# Editing a nanobody against an RNA methyltransferase domain

The target is an RNA 2-O ribose methyltransferase substrate binding domain-containing protein from Chloroflexota, and the sequence used may be just one of its domains.

Target sequence: MITSDNNPKIQLVRSLINQSKARKHSSLFVVEGLRLVEEAVTSEWNIQCIFYSSNLSERGIKLIEHCKQKNIQVEEITLPLLEKLTETKTPQGILGVIHLRELKIPEFLDFVLICDAIRDPGNLGTMIRTAAAAGVQAVLLAPGTTDAFAPKVIRSGMGAHFNIPILQMGWNEIIQICHSRTFPLKIIGTMANAEENCWQINLRQPSAIIVGGEADGMSKDAIQITDKFVSIPMPGKSESLNAAIAASILLFEAVRQRSK

Starting nanobody (VHH): EVQLVESGGGLVQPGGSLRLSCAASGRTSIIVAVGWFRQAPGKGRELVASIFMNKNVTYYPDSVEGRFTISRDNAKRMVYLQMNSLRAEDTAVYYCAAVGRYSPDAKYLYWGQGTQVTVSS

Folding the sequences together gives this model.
């Protein structure tokens, strides 16, 4: 049982929680909570270690026993140590350290989400979760977007990170991914004064949808590469939508158009 | 192992319509997408429509968008190209082609023999 803040494993976990550079350098990230650790264990993702404390539920203890049978490293730590590591008010008593794995973009790509300068972790996680639910085949993180593997983004994603390719890339790489294919993707951006609204644009074609940041909407670089602009009609008094909600509307309009 | 046979070509007046058919046979379960290409004399092959066989995703270049419609009937192993508002510049040999699950770089590897479409007064 680990009881010291100075233990190298605890110091590693703390750095992975707090620092994007630590995650990138080690190719590791942290998931918190029983559901996310269960998702990791049942996935093809490689687990470096699972940490648990005395407050773990009976279901959690069964998961730990299952992990031991699979030769997954497990470590008991004190509840105070676990509480210091997590942002959660009532932690479930379990953390997982997972090897970063770059999921492969499918060869037959027709449905992509591009996150342009999305800074809020809750919004990004919700966008990733929604993208996975809508059948988006890749999420591309354009410059200015927060780290998708930060713990808060992972929590908001509700396990979607394990199932959908999420790649950070620059705008030149985004253009290349979208346009240099047998089935080129139409890059579709959002703009309040666009001539077409989202119900009018053809989303049955291979499409990459850009959703812009909370403060400024789409960046200049995003606007420059956009093939077609759409608006989301807002007949009420509000002037804008939350970025994750805007993404949800656009992604599920594509789902609606692609339905039998 | 995958064979494609086009039919439905012919002579039609400007403004008219024509429907091409592509019959697929052999190991059709590996087909991911089907495209229609055209080749006018002295020109290269040009993609004019494509469709994914297991989802409702289609592609058209600007030159034919709104005039041409690609569709499929998976039970009959058929892909169709409905061509409306035909113009003289649509005159070409039209080819059906398929992308397979194992096609390198998602290229069209399976081709039909072609069917002639002539738009003339």
């Amino acid at each position: 049982m680990i009881t010291s803040d100075n233990n190298p494993k605890i110091q590693l976990v703390r750095s992975l929680i707090n620092q994007s550079k630590a995650r990138k350098h080690s190719s590791l990230f942290v998931v918190e909570g029983l559901r996310l650790v269960e998702e990791a264990v049942t996935s093809e993702w490689n687990i470096q270690c699972i940490f648990y404390s005395s407050n773990l539920s009976e279901r959690g203890i069964k998961l730990i026993e299952h992990c031991k049978q699979k030769n997954i490293q497990v470590e008991e730590i004190t509840l105070p140590l676990l509480e210091k590591l997590t942002e959660t008010k009532t932690p479930q008593g379990i953390l997982g350290v997972i090897h970063l794995r770059e999921l492969k973009i499918p060869e037959f790509l027709d449905f992509v989400l591009i996150c342009d300068a999305i800074r809020d972790p809750g919004n990004l996680g919700t966008m990733i979760r929604t993208a996975a639910a809508a059948g988006v085949q890749a999420v591309l993180l354009a410059p200015g977007t927060t780290d998708a593997f930060a713990p808060k983004v992972i929590r908001s994603g509700m396990g979607a990170h394990f199932n959908i390719p999420i790649l950070q890339m620059g705008w030149n790489e985004i253009i290349q991914i979208c346009h240099s294919r047998t089935f080129p993707l139409k890059i579709i951006g959002t703009m309040a004064n666009a001539e077409e609204n989202c119900w009018q644009i053809n989303l049955r074609q291979p499409s990459a949808i850009i959703v812009g940041g909370e403060a400024d909407g789409m960046s200049k670089d995003a606007i420059q590469i956009t093939d077609k602009f759409v608006s989301i009609p807002m007949p009420g008094k509000s002037e804008s939508l939350n970025a994750a909600i805007a993404a949800s509307i656009l992604l599920f309009e594509a789902v609606r158009q692609r339905s039998k | 192992e995958v064979q494609l046979v086009e039919s439905g070509g012919g002579l039609v007046q400007p403004g008219g319509s024509l429907r091409l058919s592509c019959a697929a046979s052999g190991r059709t379960s590996i087909i991911v997408a089907v495209g229609w290409f055209r080749q006018a004399p002295g020109k290269g092959r040009e993609l004019v429509a494509s469709i994914f066989m297991n989802k409702n995703v289609t592609y058209y270049p600007d030159s034919v968008e709104g005039r041409f419609t690609i569709s499929r009937d998976n039970a009959k192993r058929m892909v169709y190209l409905q061509m409306n508002s035909l113009r003289a510049e649509d005159t070409a040999v039209y080819y059906c082609a398929a992308v397979g699950r194992y096609s390198p770089d998602a290229k069209y590897l399976y081709w039909g023999q072609g069917t002639q479409v002539t738009v003339s007064s």

The site is mostly loops: target residues E107, F108, D110, Q137, T182 to P184, R204 to P206 and K260. A strand adds K186, and a helix adds Q257 and R258. Numbering runs sequentially along each chain, without an antibody scheme.

Every structure and binding effect here is computed, and however reasonable it looks, none has been measured. Each round edits the baseline, meaning the best design so far, and is compared with it.

## Round 1

Two CDR2 edits, N to H at position 56 and V to P at position 57, send computed binding sharply down. In the baseline, binder N56 hydrogen-bonds to the backbone of target R258, while binder V57 lies against target D110, Q205, P206 and R258. The variant has no reliable placement, so its contacts are unknown. Proline may distort the loop, but the two edits cannot be separated.

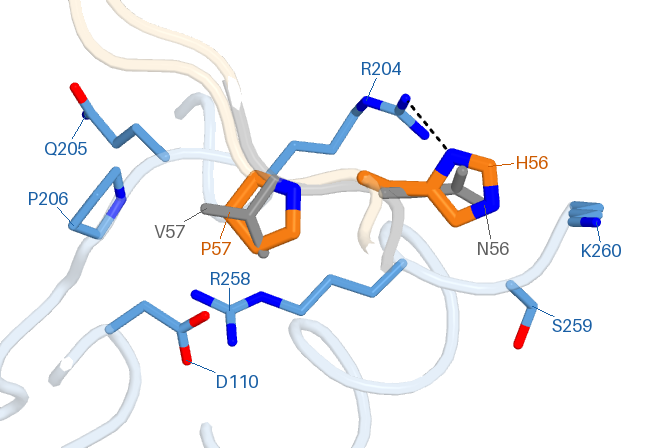
Binder edits N56H and V57P near target D110, R204 to P206 and R258, with old side chains gray, new ones orange and target residues blue. Only one of the repeated predictions is pictured each time, with dashes for its possible hydrogen bonds; the discussion ignores those that don't recur across predictions.

## Round 2

With V to L at position 32 in CDR1 and Y to F at position 108 in CDR3, computed binding goes up. Binder L32 keeps the contact with target F108, and the binder's own F108 still rests against target T182 and F183. Binder A33 and F52 now reach target F108 as V99 and A106 leave it, and binder L47 meets target F183.

A longer aliphatic chain and a ring without its hydroxyl plausibly suit these two target phenylalanines, though neither edit is tested alone. Both enter the baseline.

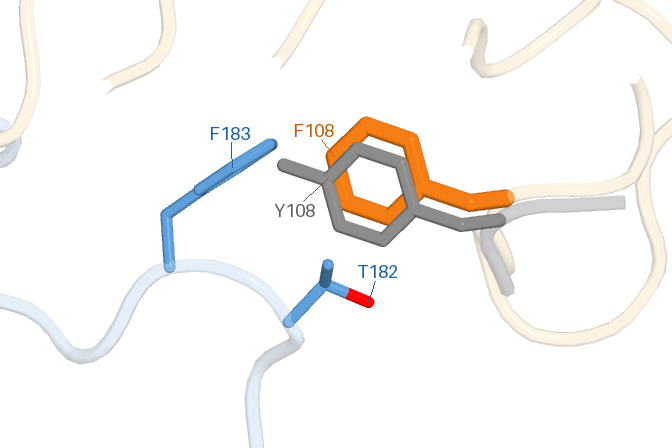
Binder edit Y108F beside target T182 and F183.

## Round 3

This round makes N to D at position 56 and Y to F at position 59, both in CDR2, and computed binding drops steeply. Binder D56 forms a salt bridge with target R204 but lacks the asparagine's hydrogen bonds to R204 and the R258 backbone. Binder F59 keeps target P184 and P206 but loses F183. Either loss could outweigh the new charge pair.

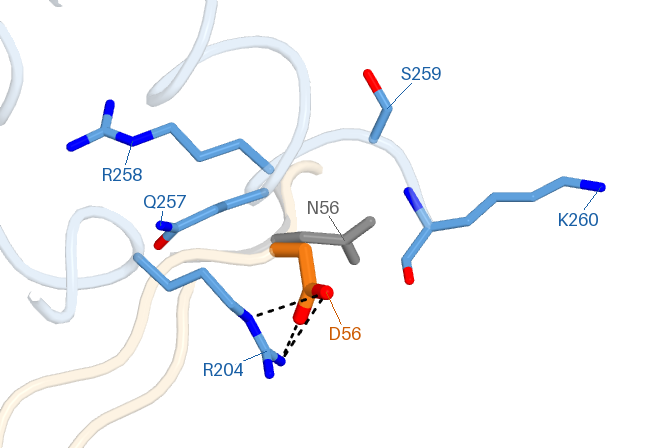
Binder edit N56D with target R204 and Q257 to K260.

## Round 4

Computed binding falls a long way after A to S at position 33 in CDR1 and Y to V at position 59. Baseline A33 touches target F108 and F183, and Y59 spans target F183, P184 and P206. No trustworthy arrangement emerges for the variant. Serine brings polarity to a greasy spot and valine has far less reach than tyrosine, so either could be responsible.

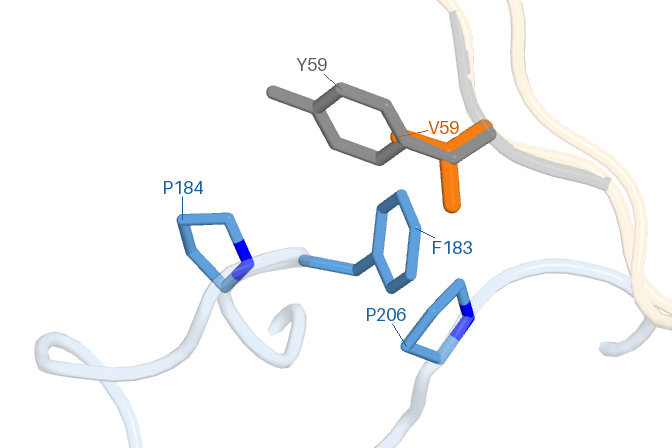
Binder edit Y59V, with the variant laid onto the earlier design's pose, near target F183, P184 and P206.

## Round 5

Pairing F to Y at position 52 in CDR2 with F to L at position 108 takes computed binding far down. In the baseline, both binder rings contact target F183, with position 52 also reaching target F108 and D110, and position 108 reaching T182. The variant's position on the target is too uncertain to read, leaving open whether the added hydroxyl or the lost ring matters more.

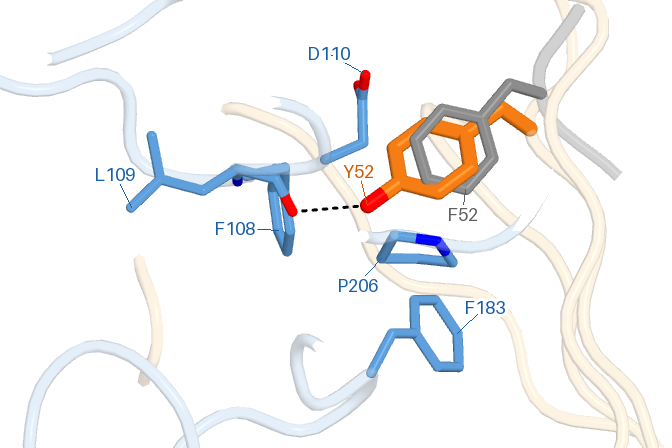
Binder edit F52Y among target F108 to D110, F183 and P206.

## Round 6

A single edit, F to W at position 52, raises computed binding. Binder W52 retains target F108, D110 and F183, extends to P206 and hydrogen-bonds to D110, although binder A33 loses touch with F183. The indole likely fits because it offers both a broad face for nonpolar neighbours and an NH for the carboxylate. W52 joins the baseline.

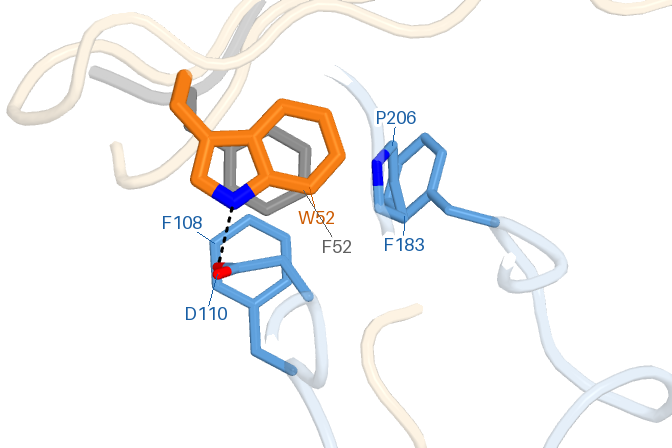
Binder edit F52W among target F108, D110, F183 and P206.

## Round 7

For K to E at position 107 in CDR3, computed binding holds about level. The lysine has no lasting target contact, and the glutamate only grazes target T182. Even a charge reversal seems to matter little this far to the edge of the interface. The baseline keeps lysine.

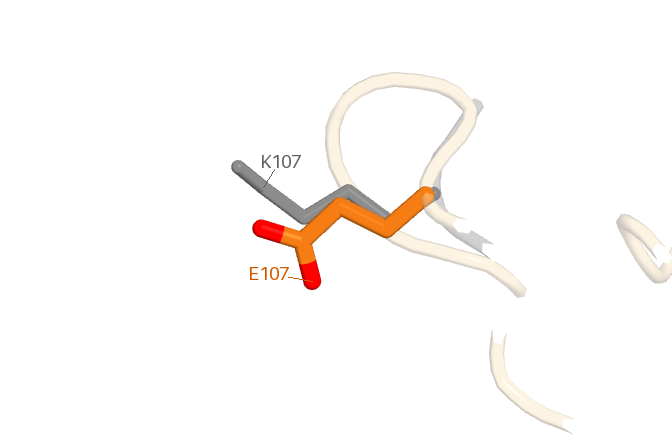
Binder edit K107E, with no target residue close enough to draw.

## Round 8

Computed binding rises with S to G at position 50 in CDR2 and D to H at position 105 in CDR3. Binder H105 keeps the backbone hydrogen bond to target E107 without putting a negative charge beside it, as the aspartate does. Binder G50 hardly reaches target F183, which the serine contacts, but binder A33 regains that ring.

Relief of repulsion and extra room around F183 are both plausible causes. The two edits go into the baseline together.

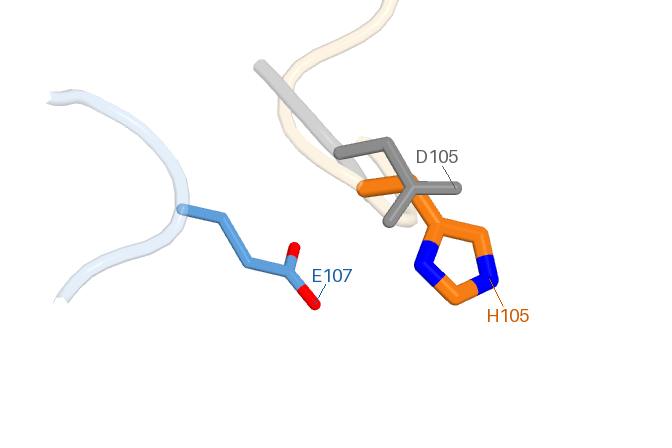
Binder edit D105H beside target E107.

## Round 9

Here G to T at position 50 comes with S to V at position 103 in CDR3, and computed binding goes down. Binder T50 presses against target F183, while binder A33 loses it. Binder V103 gives up the serine's faint contact with target E107. Also gone are binder A106's packing against E107 and the salt bridge from binder D62 to target K186. Threonine may crowd F183, though the valine could contribute too.

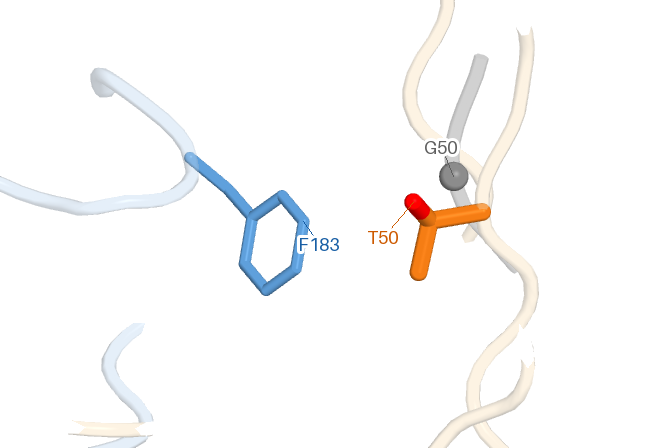
Binder edit G50T beside target F183.

## Round 10

L to V at position 32 and W to Y at position 52 leave computed binding essentially unchanged. Binder V32 still meets target F108, where binder V99 takes over from A33. Binder Y52 keeps target F108, D110 and F183, but loses P206 and the hydrogen bond to D110.

The contacts do not explain why those losses cost so little. Tyrosine is tolerated in this setting, which casts some suspicion on the leucine in round 5. The baseline keeps L32 and W52.

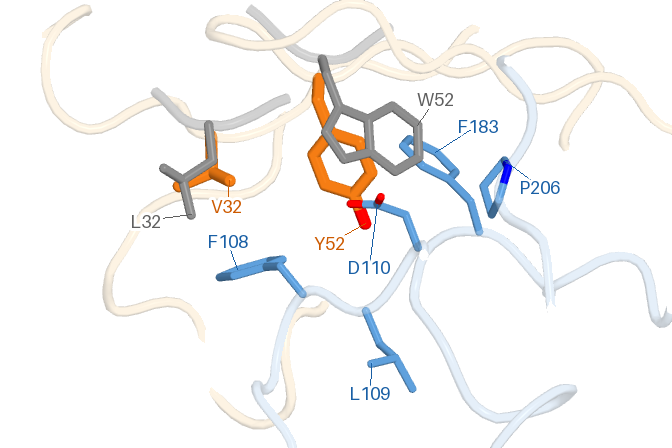
Binder edits W52Y and L32V near target F108 to D110, F183 and P206.

## Round 11

On its own, V to Y at position 57 drives computed binding far down. Binder V57 nestles against target Q205, P206 and R258, whereas the tyrosine keeps only R258 and reaches D110 instead. Binder W52 loses its hydrogen bond to D110, and binder A106 its packing against target E107. The ring appears too large for the valine's niche.

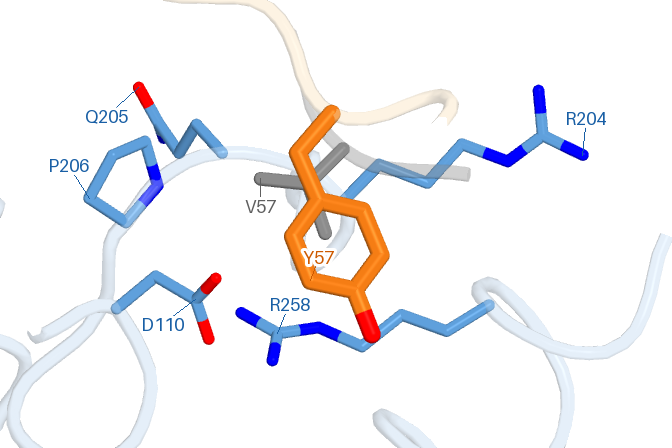
Binder edit V57Y with target D110, R204 to P206 and R258.

## Round 12

The edits are N to W at position 56 and F to Y at position 108, and computed binding plunges. Binder N56 sits against target R204 and R258, but the tryptophan trades both for K260. Binder Y108 hydrogen-bonds to the backbone of target T182 and loses F183. Each edit gives up an established contact, and the new ones apparently do not compensate.

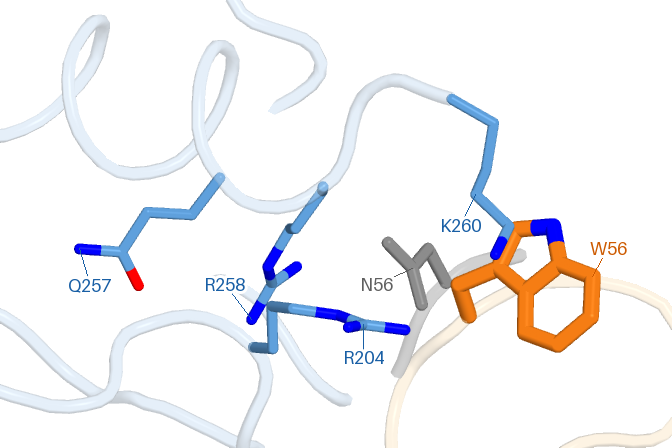
Binder edit N56W with target R204, Q257, R258 and K260.

## Round 13

When S to Y at position 103 accompanies F to Y at position 108, computed binding goes down heavily. Binder position 103 merely swaps a glancing contact with target E107 for one with target F108. Binder Y108 again lacks target F183, and binder A106 loses its backbone hydrogen bond to T182. With rounds 2 and 12, this suggests that position 108 prefers phenylalanine, although it never changes alone.

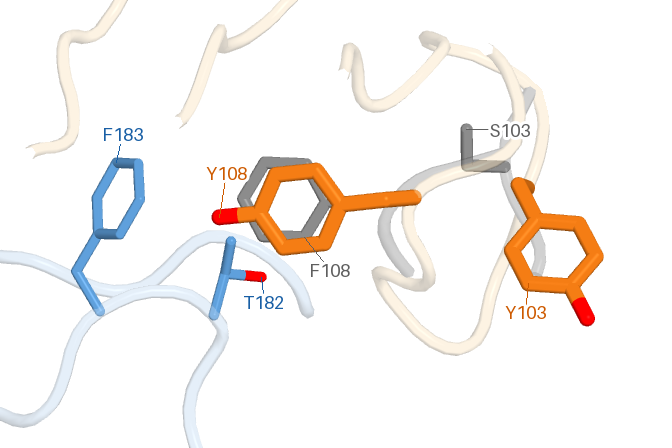
Binder edits F108Y and S103Y with target T182 and F183.

## Round 14

N to D at position 56, this time alone, lowers computed binding. Binder D56 forms a salt bridge with target R204 and stays against R258, with no other contacts changing. The contacts therefore do not account for the drop. One possibility is that stripping water from a carboxylate costs more than the salt bridge returns.

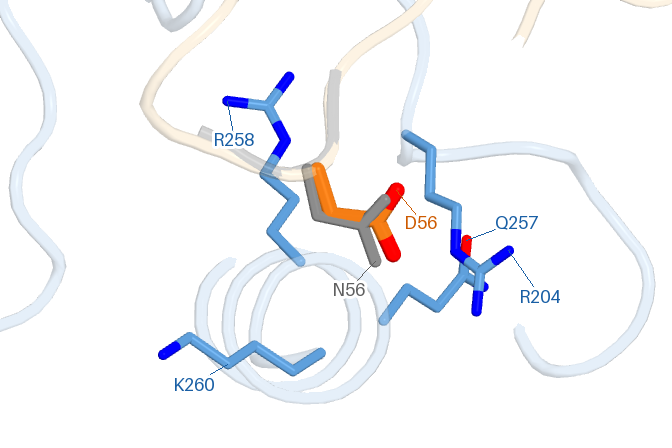
Binder edit N56D with target R204, Q257, R258 and K260.

## Round 15

Computed binding sinks far below the baseline with A to F at position 33. Binder F33 touches target F108 and F183, just as alanine does. Around it, binder L32 loses target F108 while V99 gains it, binder V57 loses target P206, and the bridge from binder D62 to target K186 breaks. The ring probably overfills its space and pushes the surrounding interface out of place.

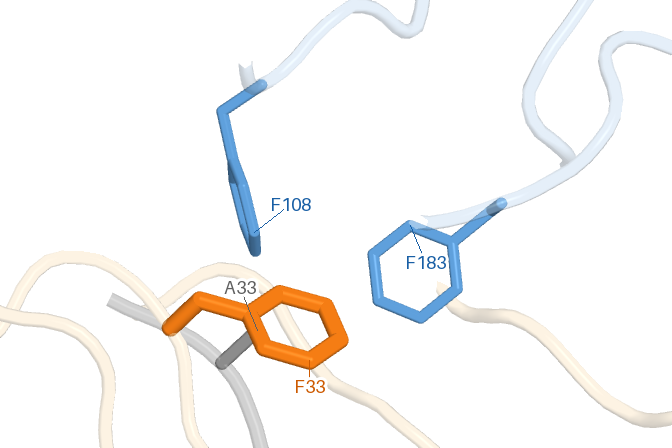
Binder edit A33F with target F108 and F183.

## Round 16

Combining K to N at position 55 in CDR2 with N to E at position 56 brings a large fall in computed binding. Binder K55's salt bridge to target D110 becomes a neutral hydrogen bond. Binder E56 only brushes target R204 and leaves R258. Binder W52 gains target T182 but loses P206 and its hydrogen bond to D110. Either edit might be unsettling the loop.

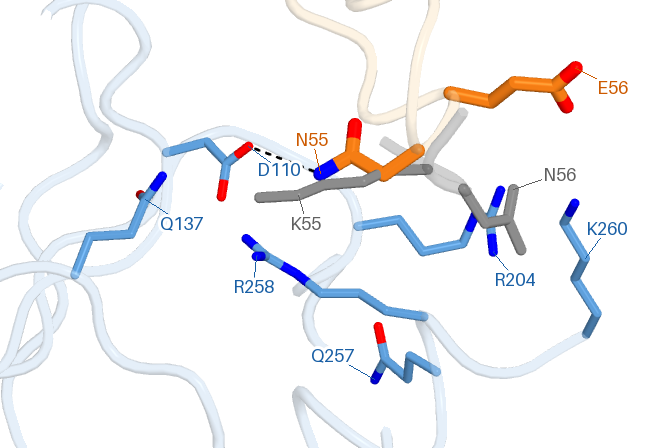
Binder edits N56E and K55N near target D110, Q137, R204 and R258.

## Round 17

Alone, K to N at position 55 cuts computed binding severely. Binder N55 again hydrogen-bonds to target D110 in place of the salt bridge, and binder W52 shows the same changes as in round 16. This edit is thus enough for a large drop without E56. The lysine's charge and reach likely both anchor D110 and help keep W52 seated.

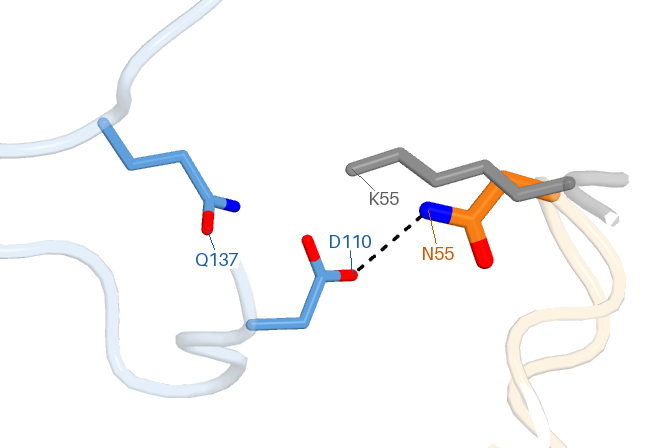
Binder edit K55N with target D110 and Q137.

## The best design

The baseline from round 8 is the best overall, with computed binding far above the start and a confidently predicted interface. It carries L32, G50, W52, H105 and F108.

Final sequence: EVQLVESGGGLVQPGGSLRLSCAASGRTSIILAVGWFRQAPGKGRELVAGIWMNKNVTYYPDSVEGRFTISRDNAKRMVYLQMNSLRAEDTAVYYCAAVGRYSPHAKFLYWGQGTQVTVSS

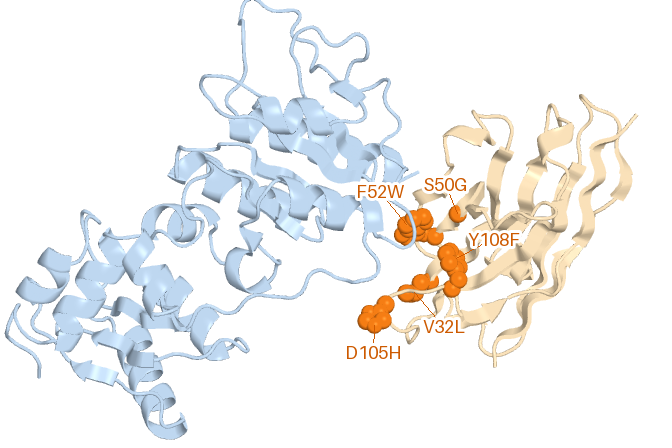
The whole final complex, with the target pale blue, the binder pale orange and side chains that differ from the start as orange spheres.

## What the target wants

The predictions favor a close nonpolar fit around target F108 and F183. On the binder, that means a small alanine at 33, leucine or valine at 32, leucine at 47, and aromatics at 52, 59 and 108. Tryptophan at 52 beats phenylalanine, and tyrosine there is tolerated alongside V32. Paired edits point less firmly to Y59, F108 and a minimal side chain at 50.

Around this core, the predictions favor binder K55 opposite target D110, neutral N56 against target R204 and R258, and compact V57 against target Q205 and P206. Backbone hydrogen bonds tie binder T58 to target R204, H105 to target E107, and A106 to target E107 and T182. Binder D62 pairs with target K186.

The computed results argue against bulky rings at binder positions 33 and 57, replacing the lysine at 55 with asparagine, an acid at 56, and probably an acid at 105 beside target E107.